Biochemist: The target is the CHC2 zinc finger from Nitrosomonadaceae; the sequence may be one domain of the protein. The binder is a 93-residue minibinder.
Target sequence: MNATMRLLQDIKAYLSPRDFYRIELPTMASPRGDDWVNGGLCPFHADRHPGSYYVNLKTGAFCCFSCDANGGDIVSFLQLRDGLSFREALRKLADEWGV
Starting binder sequence: DLKKKIKIAKKLGKKFKKKHPDASVFVAVPEGKGLQIPIFADLKDYDEIVKGAKKLKKEAKKYPELKDATIKVALQEGNGWVQLEYKVSDPDN

Predicted starting complex, target first:
Amino acid sequence: MNATMRLLQDIKAYLSPRDFYRIELPTMASPRGDDWVNGGLCPFHADRHPGSYYVNLKTGAFCCFSCDANGGDIVSFLQLRDGLSFREALRKLADEWGV
Amino acid sequence: DLKKKIKIAKKLGKKFKKKHPDASVFVAVPEGKGLQIPIFADLKDYDEIVKGAKKLKKEAKKYPELKDATIKVALQEGNGWVQLEYKVSDPDN
Repeated sequence: MNATMRLLQDIKAYLSPRDFYRIELPTMASPRGDDWVNGGLCPFHADRHPGSYYVNLKTGAFCCFSCDANGGDIVSFLQLRDGLSFREALRKLADEWGV
Repeated sequence: DLKKKIKIAKKLGKKFKKKHPDASVFVAVPEGKGLQIPIFADLKDYDEIVKGAKKLKKEAKKYPELKDATIKVALQEGNGWVQLEYKVSDPDN
């Protein structure tokens, strides 16, 4: 297993998508539900009303039905939001979350 | 009446959830768009969920309040992703 894949494993073991999204999606209401929840205002387009953007607090997946932004985990989220490569996104997660 | 649209859509969404307990179902009214019923499920359940969404569309046609509504299905497995759309106003097929 290479160092990049080990870092990915460590990030996913240490940092839950629920905790990540609670910080990174400031317009997300406190979740009451199961896996998929309303994510608040979409960070990928000039969204004015919550209702089109959803995140999975178990897996980190996300989907916006207005602008079609989507991904399978929190790494993909950072890649899309911040314009980062896979390795850059892992580094940012490790640095900012102390992994 | 927007409140009536939402109430009917939530009733239909709860019925869908009861039949498909592993799916997540929401009612959304995005700005500048008609009412939407997002459905999230695992891609392994594609046939079940698509059949259920088509039944939901057919049931929604019975309500004039929902004629502008759209059922949005998102199916995921790993990093694989399929999105489907069923407009209530579209013909049954």
Structures and outcomes alike are computed, not measured: each effect comes from comparing how a structure prediction model scores the interfaces.

Biochemist: Start with K17N + Q83N. K17 is in the binder's first helix and Q83 in its fourth strand. Is binding to the target enhanced by this double variant?

Structural biologist: No, it is predicted to be plainly diminished, so the starting design stays the best design so far. The contacts can't say why, because neither the starting design nor the variant gets a docked arrangement the model trusts. Chemically, K17N removes a positive charge, while Q83N keeps the same amide group on a shorter side chain. The two changes come together, so neither can be blamed alone.

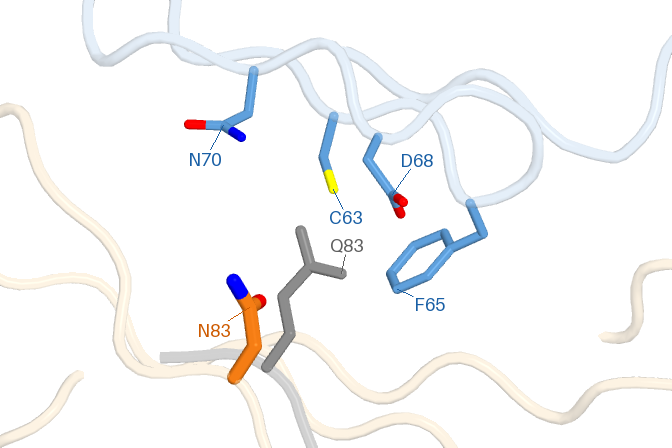
Close-up of Q83N, with the old side chain in gray, the new one in orange and the target's C63, F65, D68 and N70 in blue. The close-ups each come from a single predicted structure, whose polar contacts are dashed; the text counts only contacts that most of the models share.

Biochemist: Next is F40L, in the binder's second strand, made on the unchanged starting design. Does it improve binding, or is it a liability?

Structural biologist: It improves predicted binding by a large margin, and F40L is carried forward. The model had no reliable placement for F40, but L40 settles against the target's W36, Y54 and F65. That is a greasy, aromatic patch, so a hydrophobic side chain belongs there. Leucine is also more compact than phenylalanine, which may let it fit better among those large rings.

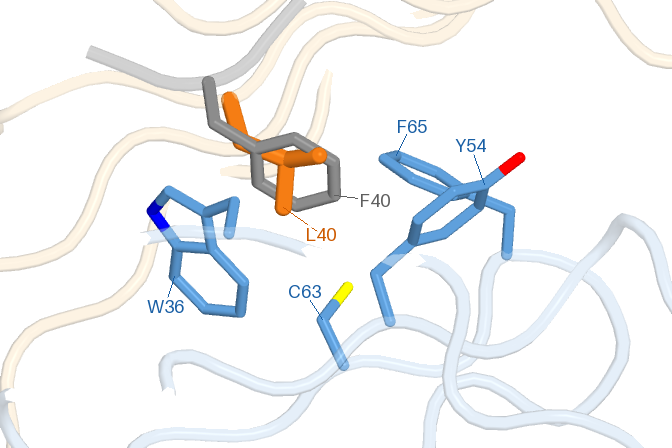
Close-up of F40L beside the target's W36, Y54, C63 and F65.

Biochemist: Now F26M + N79D. F26 is in the first strand and N79 in a loop. Claim: this variant and the best design so far bind the target about equally. True or false?

Structural biologist: False; the variant is predicted to bind far worse, and the best design so far is kept. There, F26 stacks against the target's W36, V37 and Y54, while N79 only grazes the target's G72 and S76. With both substitutions, the model loses confidence in the docking altogether. Methionine gives up an aromatic ring facing two aromatic target residues, which is a plausible cause. N79D also adds a negative charge, however, and nothing here separates the two.

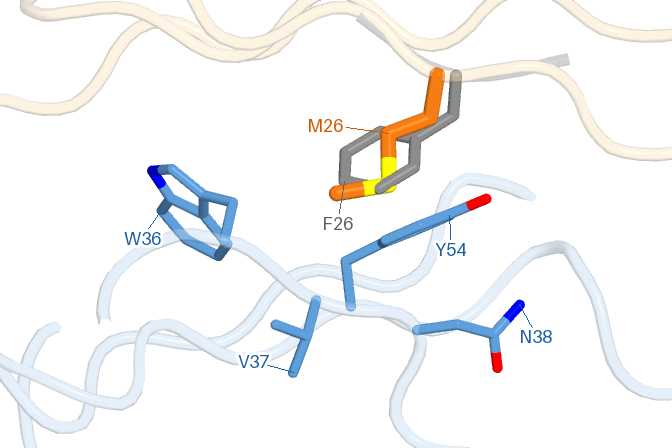
Close-up of F26M beside the target's W36, V37, N38 and Y54.

Biochemist: K33H is a loop substitution that swaps a long, charged side chain for a smaller ring. Does it weaken or strengthen binding to the target?

Structural biologist: Neither; predicted binding holds steady, and the best design so far keeps K33. Lysine makes only a light contact with the target's S66, and histidine makes the same light contact. The likely reason for the small effect is that this position contributes little in either form.

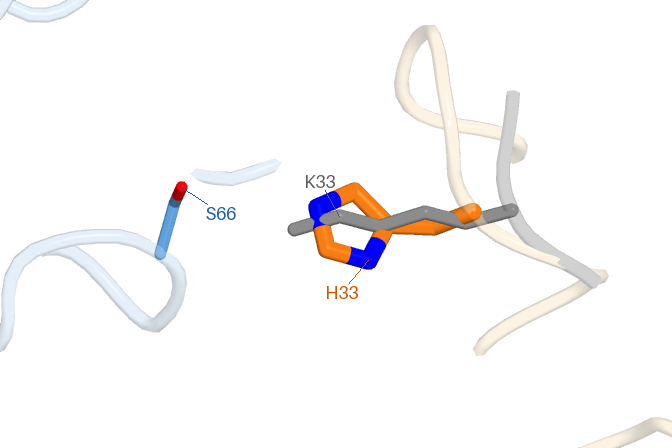
Close-up of K33H beside the target's S66.

Biochemist: Back to the fourth strand, with Q83S on its own. Does it strengthen or weaken the complex with the target?

Structural biologist: It weakens the predicted complex plainly, and Q83 stays. Glutamine lightly touches the target's C63, F65, D68 and N70, whereas S83 holds no steady contact with the target. Serine is also polar but much shorter, so it probably can't reach. Nearby, the binder's W81 also loses its packing against the target's G71, which may add to the cost.

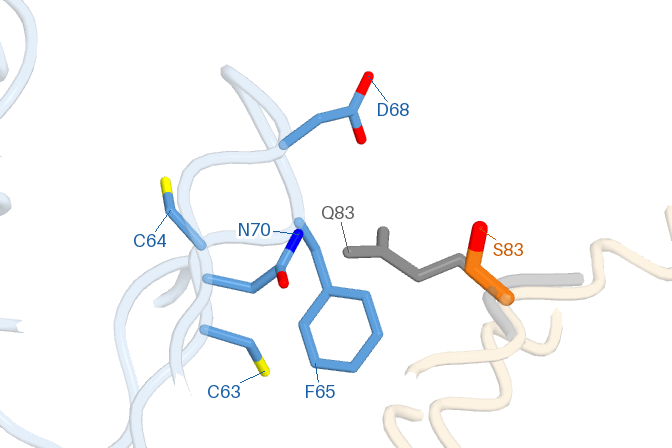
Close-up of Q83S beside the target's C63, C64, F65, D68 and N70.

Biochemist: P30A sits in a loop and trims a rigid ring to a methyl group. Is binding to the target enhanced?

Structural biologist: No, it is predicted to be essentially unaltered, so P30 remains in the best design so far. Proline brushes the target's S52, and alanine does the same. With so slight a contact before and after, there is probably little here to lose.

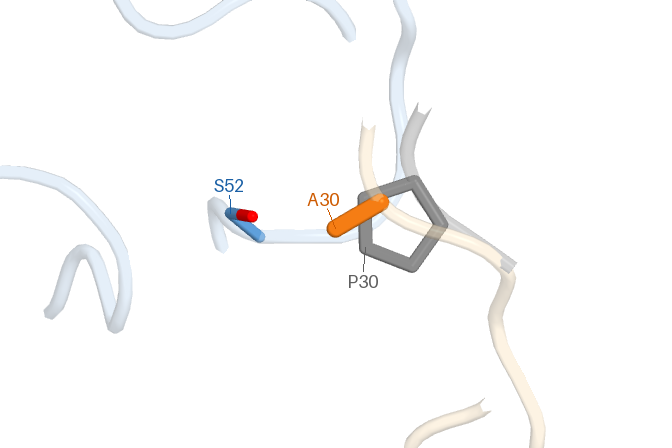
Close-up of P30A beside the target's S52.

Biochemist: A74I, in the third strand, puts a much larger hydrophobic side chain where there was a small one. Does it improve binding, or is it a liability?

Structural biologist: It's a severe liability in the predictions, and A74 is kept. In the best design so far, A74 lies directly against the target's F65. With isoleucine the model no longer finds a docked arrangement it trusts. The added bulk may be too much for a spot where the binder sits close to that ring.

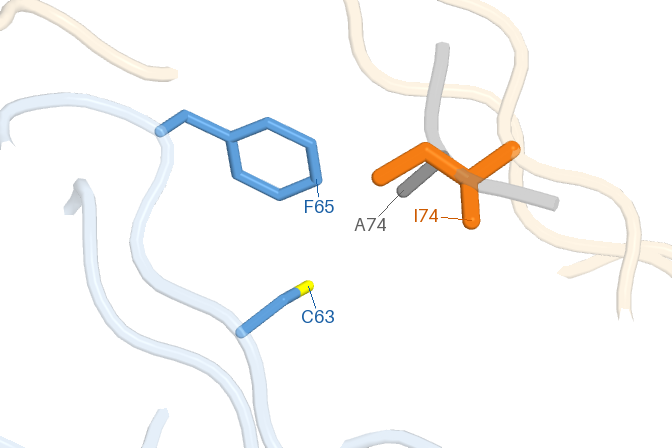
Close-up of A74I beside the target's C63 and F65.

Biochemist: P30H returns to that loop position, this time with a side chain able to hydrogen-bond. Claim: it and the best design so far bind the target about equally. True or false?

Structural biologist: True, about equally, as far as the model can tell, and P30 is retained. H30 does gain a hydrogen bond to the target's S52, where proline made only a passing contact. At the same time, W81 of the binder loses its packing against the target's G71. The gain and the loss may offset each other.

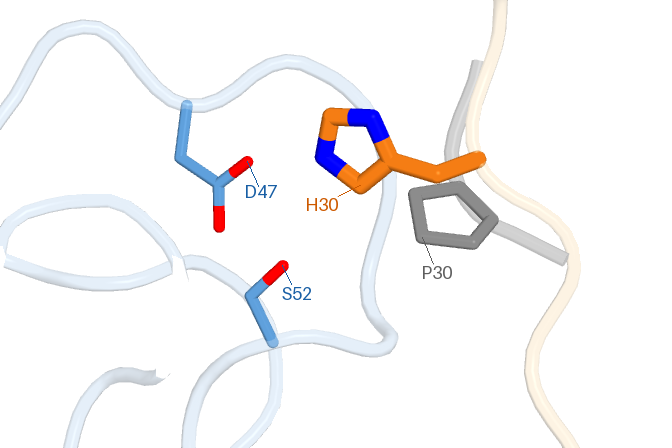
Close-up of P30H beside the target's D47 and S52.

Biochemist: P38L is in the second strand and exchanges one hydrophobic residue for another. Does it weaken or strengthen binding to the target?

Structural biologist: It strengthens predicted binding plainly, and P38L joins F40L in the best design so far. Both proline and leucine rest against the target's Y54 and F65, so the partners stay the same. Leucine is the larger and more flexible of the two, and probably covers those rings better. Elsewhere, the binder's K72 gains a hydrogen bond to the backbone of the target's F65. Against that, F26 loses its packing on V37, and A28 loses its packing on G51.

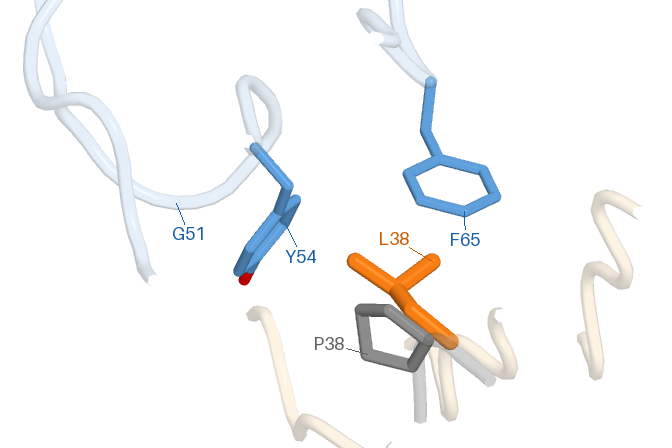
Close-up of P38L beside the target's G51, Y54 and F65.

Biochemist: On that new background comes F26M + E31D, one substitution in the first strand and one in a loop. Does the pair strengthen or weaken the complex with the target?

Structural biologist: It weakens the predicted complex severely, so both original residues stay. Before the change, F26 stacks on the target's W36 and Y54, and E31 both hydrogen-bonds to and lies against the target's H49. Afterwards there is no docking the model trusts. Losing the aromatic ring is again a reasonable suspect, since F26M also featured in the earlier large loss with N79D. But E31D shortens a side chain that was making a hydrogen bond, so the blame can't be assigned.

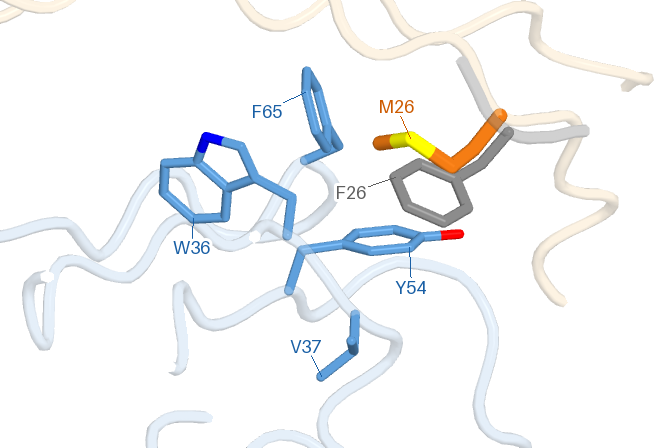
Close-up of F26M beside the target's W36, V37, Y54 and F65.

Biochemist: S24M + Q83N enlarges a small first-strand residue and shortens the fourth-strand glutamine. Is binding to the target enhanced?

Structural biologist: No, it is predicted to be greatly diminished, and the best design so far is unchanged. S24 packs against the target's W36, and Q83 lightly touches the target's C63, C64, D68 and N70. The variant has no reliable docked arrangement. The bulk of methionine at position 24 may be a problem, but the shorter side chain at 83 may be too, and the pair doesn't tell them apart.

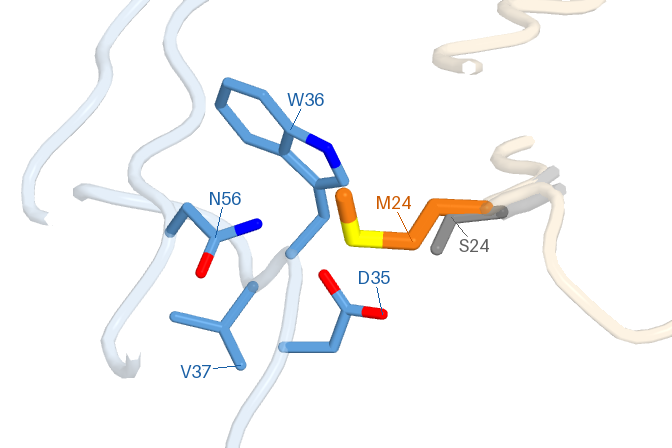
Close-up of S24M, laid onto the earlier design's pose, beside the target's D35, W36, V37 and N56.

Biochemist: A74M tries a long, flexible hydrophobic side chain at the third-strand alanine. Does it improve binding, or is it a liability?

Structural biologist: It's a large liability by prediction, and A74 stays. The alanine packs on the target's F65; with methionine, confidence in the docking disappears, as it did with isoleucine. Methionine is unbranched and more flexible than isoleucine, yet it fares badly too. That fits the idea that size, more than shape, is the difficulty here.

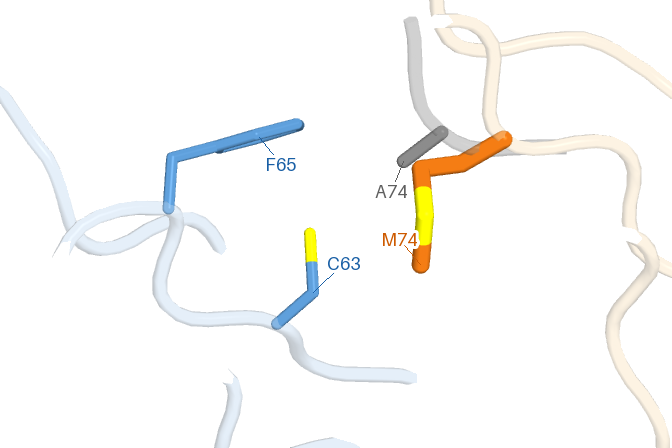
Close-up of A74M beside the target's C63 and F65.

Biochemist: E31R reverses the charge at the loop glutamate. Claim: this variant and the best design so far bind the target about equally. True or false?

Structural biologist: False; the variant is predicted to bind far worse, and E31 is kept. Arginine still lies against the target's H49, but the hydrogen bond that E31 made to H49 is gone. Losing that bond along with the negative charge is a likely part of the cost, though so large a drop seems more than one contact would explain.

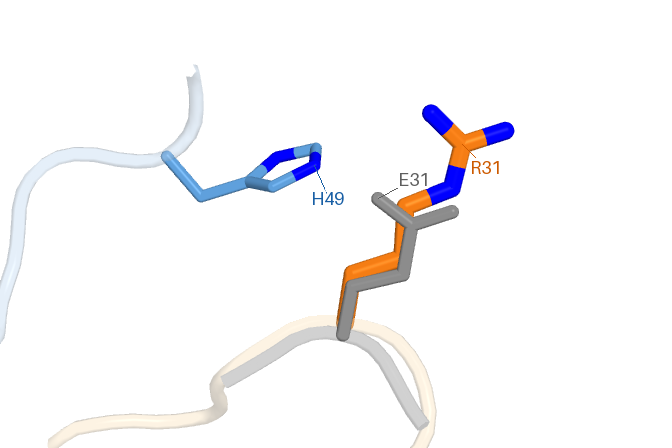
Close-up of E31R beside the target's H49.

Biochemist: L38T goes back to the second strand and puts a smaller, partly polar side chain where leucine now sits. Does it weaken or strengthen binding to the target?

Structural biologist: It weakens predicted binding severely, and L38 remains. Leucine packs on the target's Y54 and F65, while the threonine variant has no docking the model trusts. Threonine brings a hydroxyl group and less greasy surface to an aromatic patch, which probably suits it poorly.

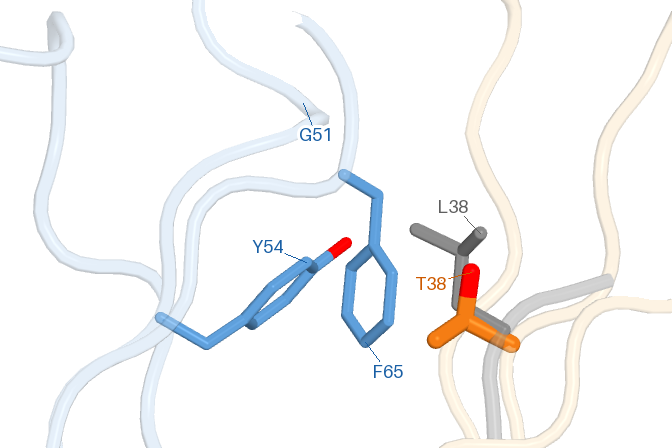
Close-up of L38T beside the target's G51, Y54 and F65.

Biochemist: L38A keeps that position nonpolar but makes it small. Does it strengthen or weaken the complex with the target?

Structural biologist: It weakens the predicted complex, again by a large margin, so the leucine stays. A38 still touches the target's Y54 and F65. The binder's F26 even regains packing on V37, and A28 on G51. A simple list of contacts therefore misses the loss. Alanine has far less hydrophobic surface to offer the two rings, which is the likeliest reason.

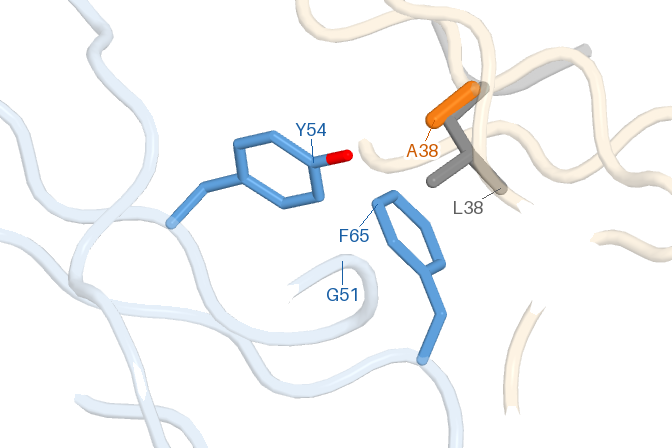
Close-up of L38A beside the target's G51, Y54 and F65.

Biochemist: L38A + A74R combines that same change with a long, positively charged side chain in the third strand. Is binding to the target enhanced?

Structural biologist: No, it is predicted to be greatly diminished, and neither change is adopted. L38 packs on the target's Y54 and F65, and A74 packs on F65; the double variant has no reliable docking. L38A is already very costly alone, so this result can't show how much A74R adds. A bulky charge facing F65 does look unpromising.

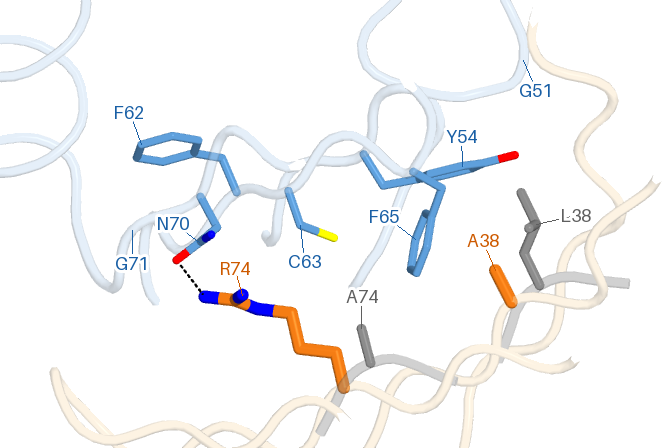
Close-up of L38A + A74R beside the target's G51, Y54, F62, C63, F65, N70 and G71.

Biochemist: L40M replaces the second-strand leucine with another hydrophobic residue of similar size. Does it improve binding, or is it a liability?

Structural biologist: It's a large liability in the predictions, and L40 is kept. Methionine packs on the same three target residues as leucine: W36, Y54 and F65. Around it, the binder's A28 gains packing on G51, while W81 loses its packing on G71. Those shifts are too modest to account for the size of the drop, so the contacts leave this one largely unexplained.

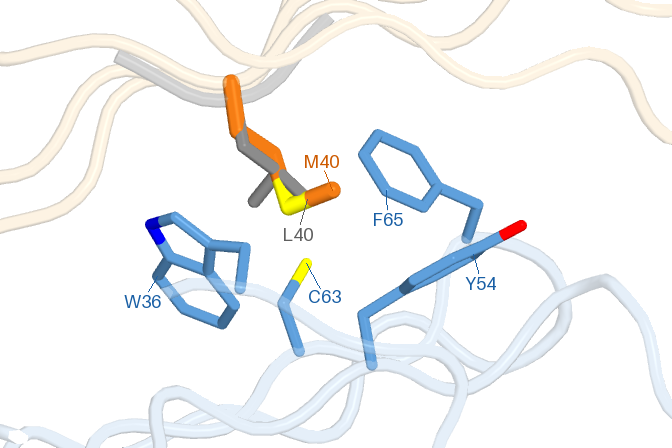
Close-up of L40M beside the target's W36, Y54, C63 and F65.

Biochemist: L38W puts a large aromatic side chain at position 38. Claim: it and the best design so far bind the target about equally. True or false?

Structural biologist: False; the variant is predicted to bind far worse, and L38 stays. The leucine's packing on the target's Y54 and F65 gives way to a complex the model can't place with confidence. Tryptophan is hydrophobic enough for the patch, so its bulk is the more likely problem.

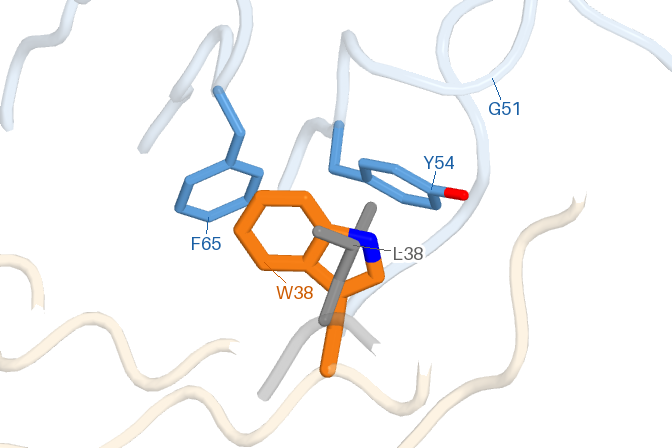
Close-up of L38W beside the target's G51, Y54 and F65.

Biochemist: Q76N + Q83R shortens an amide side chain in the third strand and puts a long, positively charged one in the fourth. Does it weaken or strengthen binding to the target?

Structural biologist: It strengthens predicted binding plainly, and both substitutions are carried forward. Q76 grazes the target's W36, A61 and G72; N76 still grazes W36 and A61. R83 changes far more. In place of the light touches of Q83, it forms a salt bridge with the target's D68, packs on it, and hydrogen-bonds to the backbone of C64, D68 and A69. L40 also gains packing on C63. Opposite charges at R83 and D68 probably help, but the two substitutions were not tested apart.

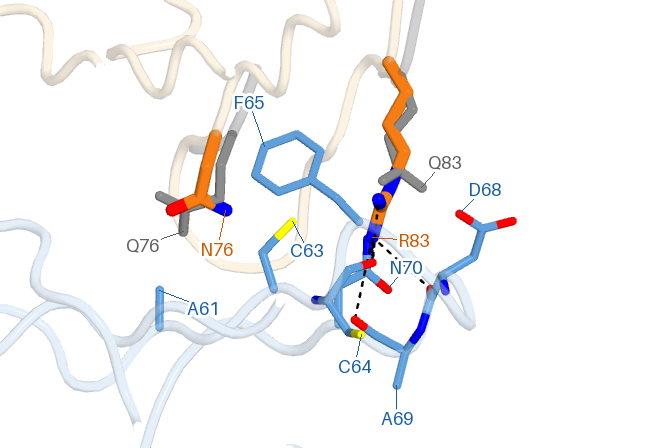
Close-up of Q76N + Q83R beside the target's A61, C63, C64, F65, D68, A69 and N70.

Biochemist: Which design finishes as the best overall?

Structural biologist: The one carrying F40L, P38L, Q76N and Q83R. It is predicted to be far better than the starting design, and the model is now confident of its interface. Whether it really binds is unknown.
Final binder sequence: DLKKKIKIAKKLGKKFKKKHPDASVFVAVPEGKGLQILILADLKDYDEIVKGAKKLKKEAKKYPELKDATIKVALNEGNGWVRLEYKVSDPDN

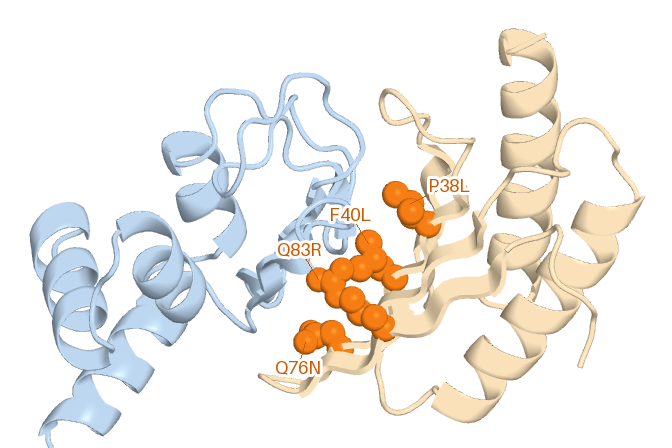
The whole final complex, with the target in pale blue, the binder in pale orange, and the side chains that differ from the start as orange spheres.

Biochemist: So what does this target want from a binder?

Structural biologist: The predictions favor a greasy center with a charged anchor at its edge. At the center, the binder's L38 and L40 cover the target's W36, Y54 and F65. Leucine is preferred at both. At 38, proline is acceptable but weaker, while alanine, threonine and tryptophan are all heavily penalized. At 40, phenylalanine and methionine both fall far behind, so being hydrophobic is not enough.

F26 adds an aromatic ring against W36 and Y54. Keeping it looks wise, though methionine was only tried there alongside other changes. W81 spreads across W36, F62, C63, N70 and G71, and was never substituted.

Where the binder lies close to the target, small side chains are favored. A74 against F65 should stay small: isoleucine and methionine each cost a great deal. S24 against W36 may need the same care, but its only test was paired with Q83N.

At position 83, the target favors a side chain with reach. Serine is too short, and asparagine appears only in losing pairs. Arginine, facing the acidic D68, is in the best design, although Q76N came with it. K72 supports this side of the interface through its hydrogen bond to the backbone of F65.

In the loops, E31 should not become arginine, while positions 30 and 33 tolerate the changes tried and offer little to gain. Above all, avoid extra bulk at 74, and anything but a well-fitted hydrophobic residue at 38 and 40. A substitution can keep its contacts and still be predicted to bind much worse, as L38A and L40M both show.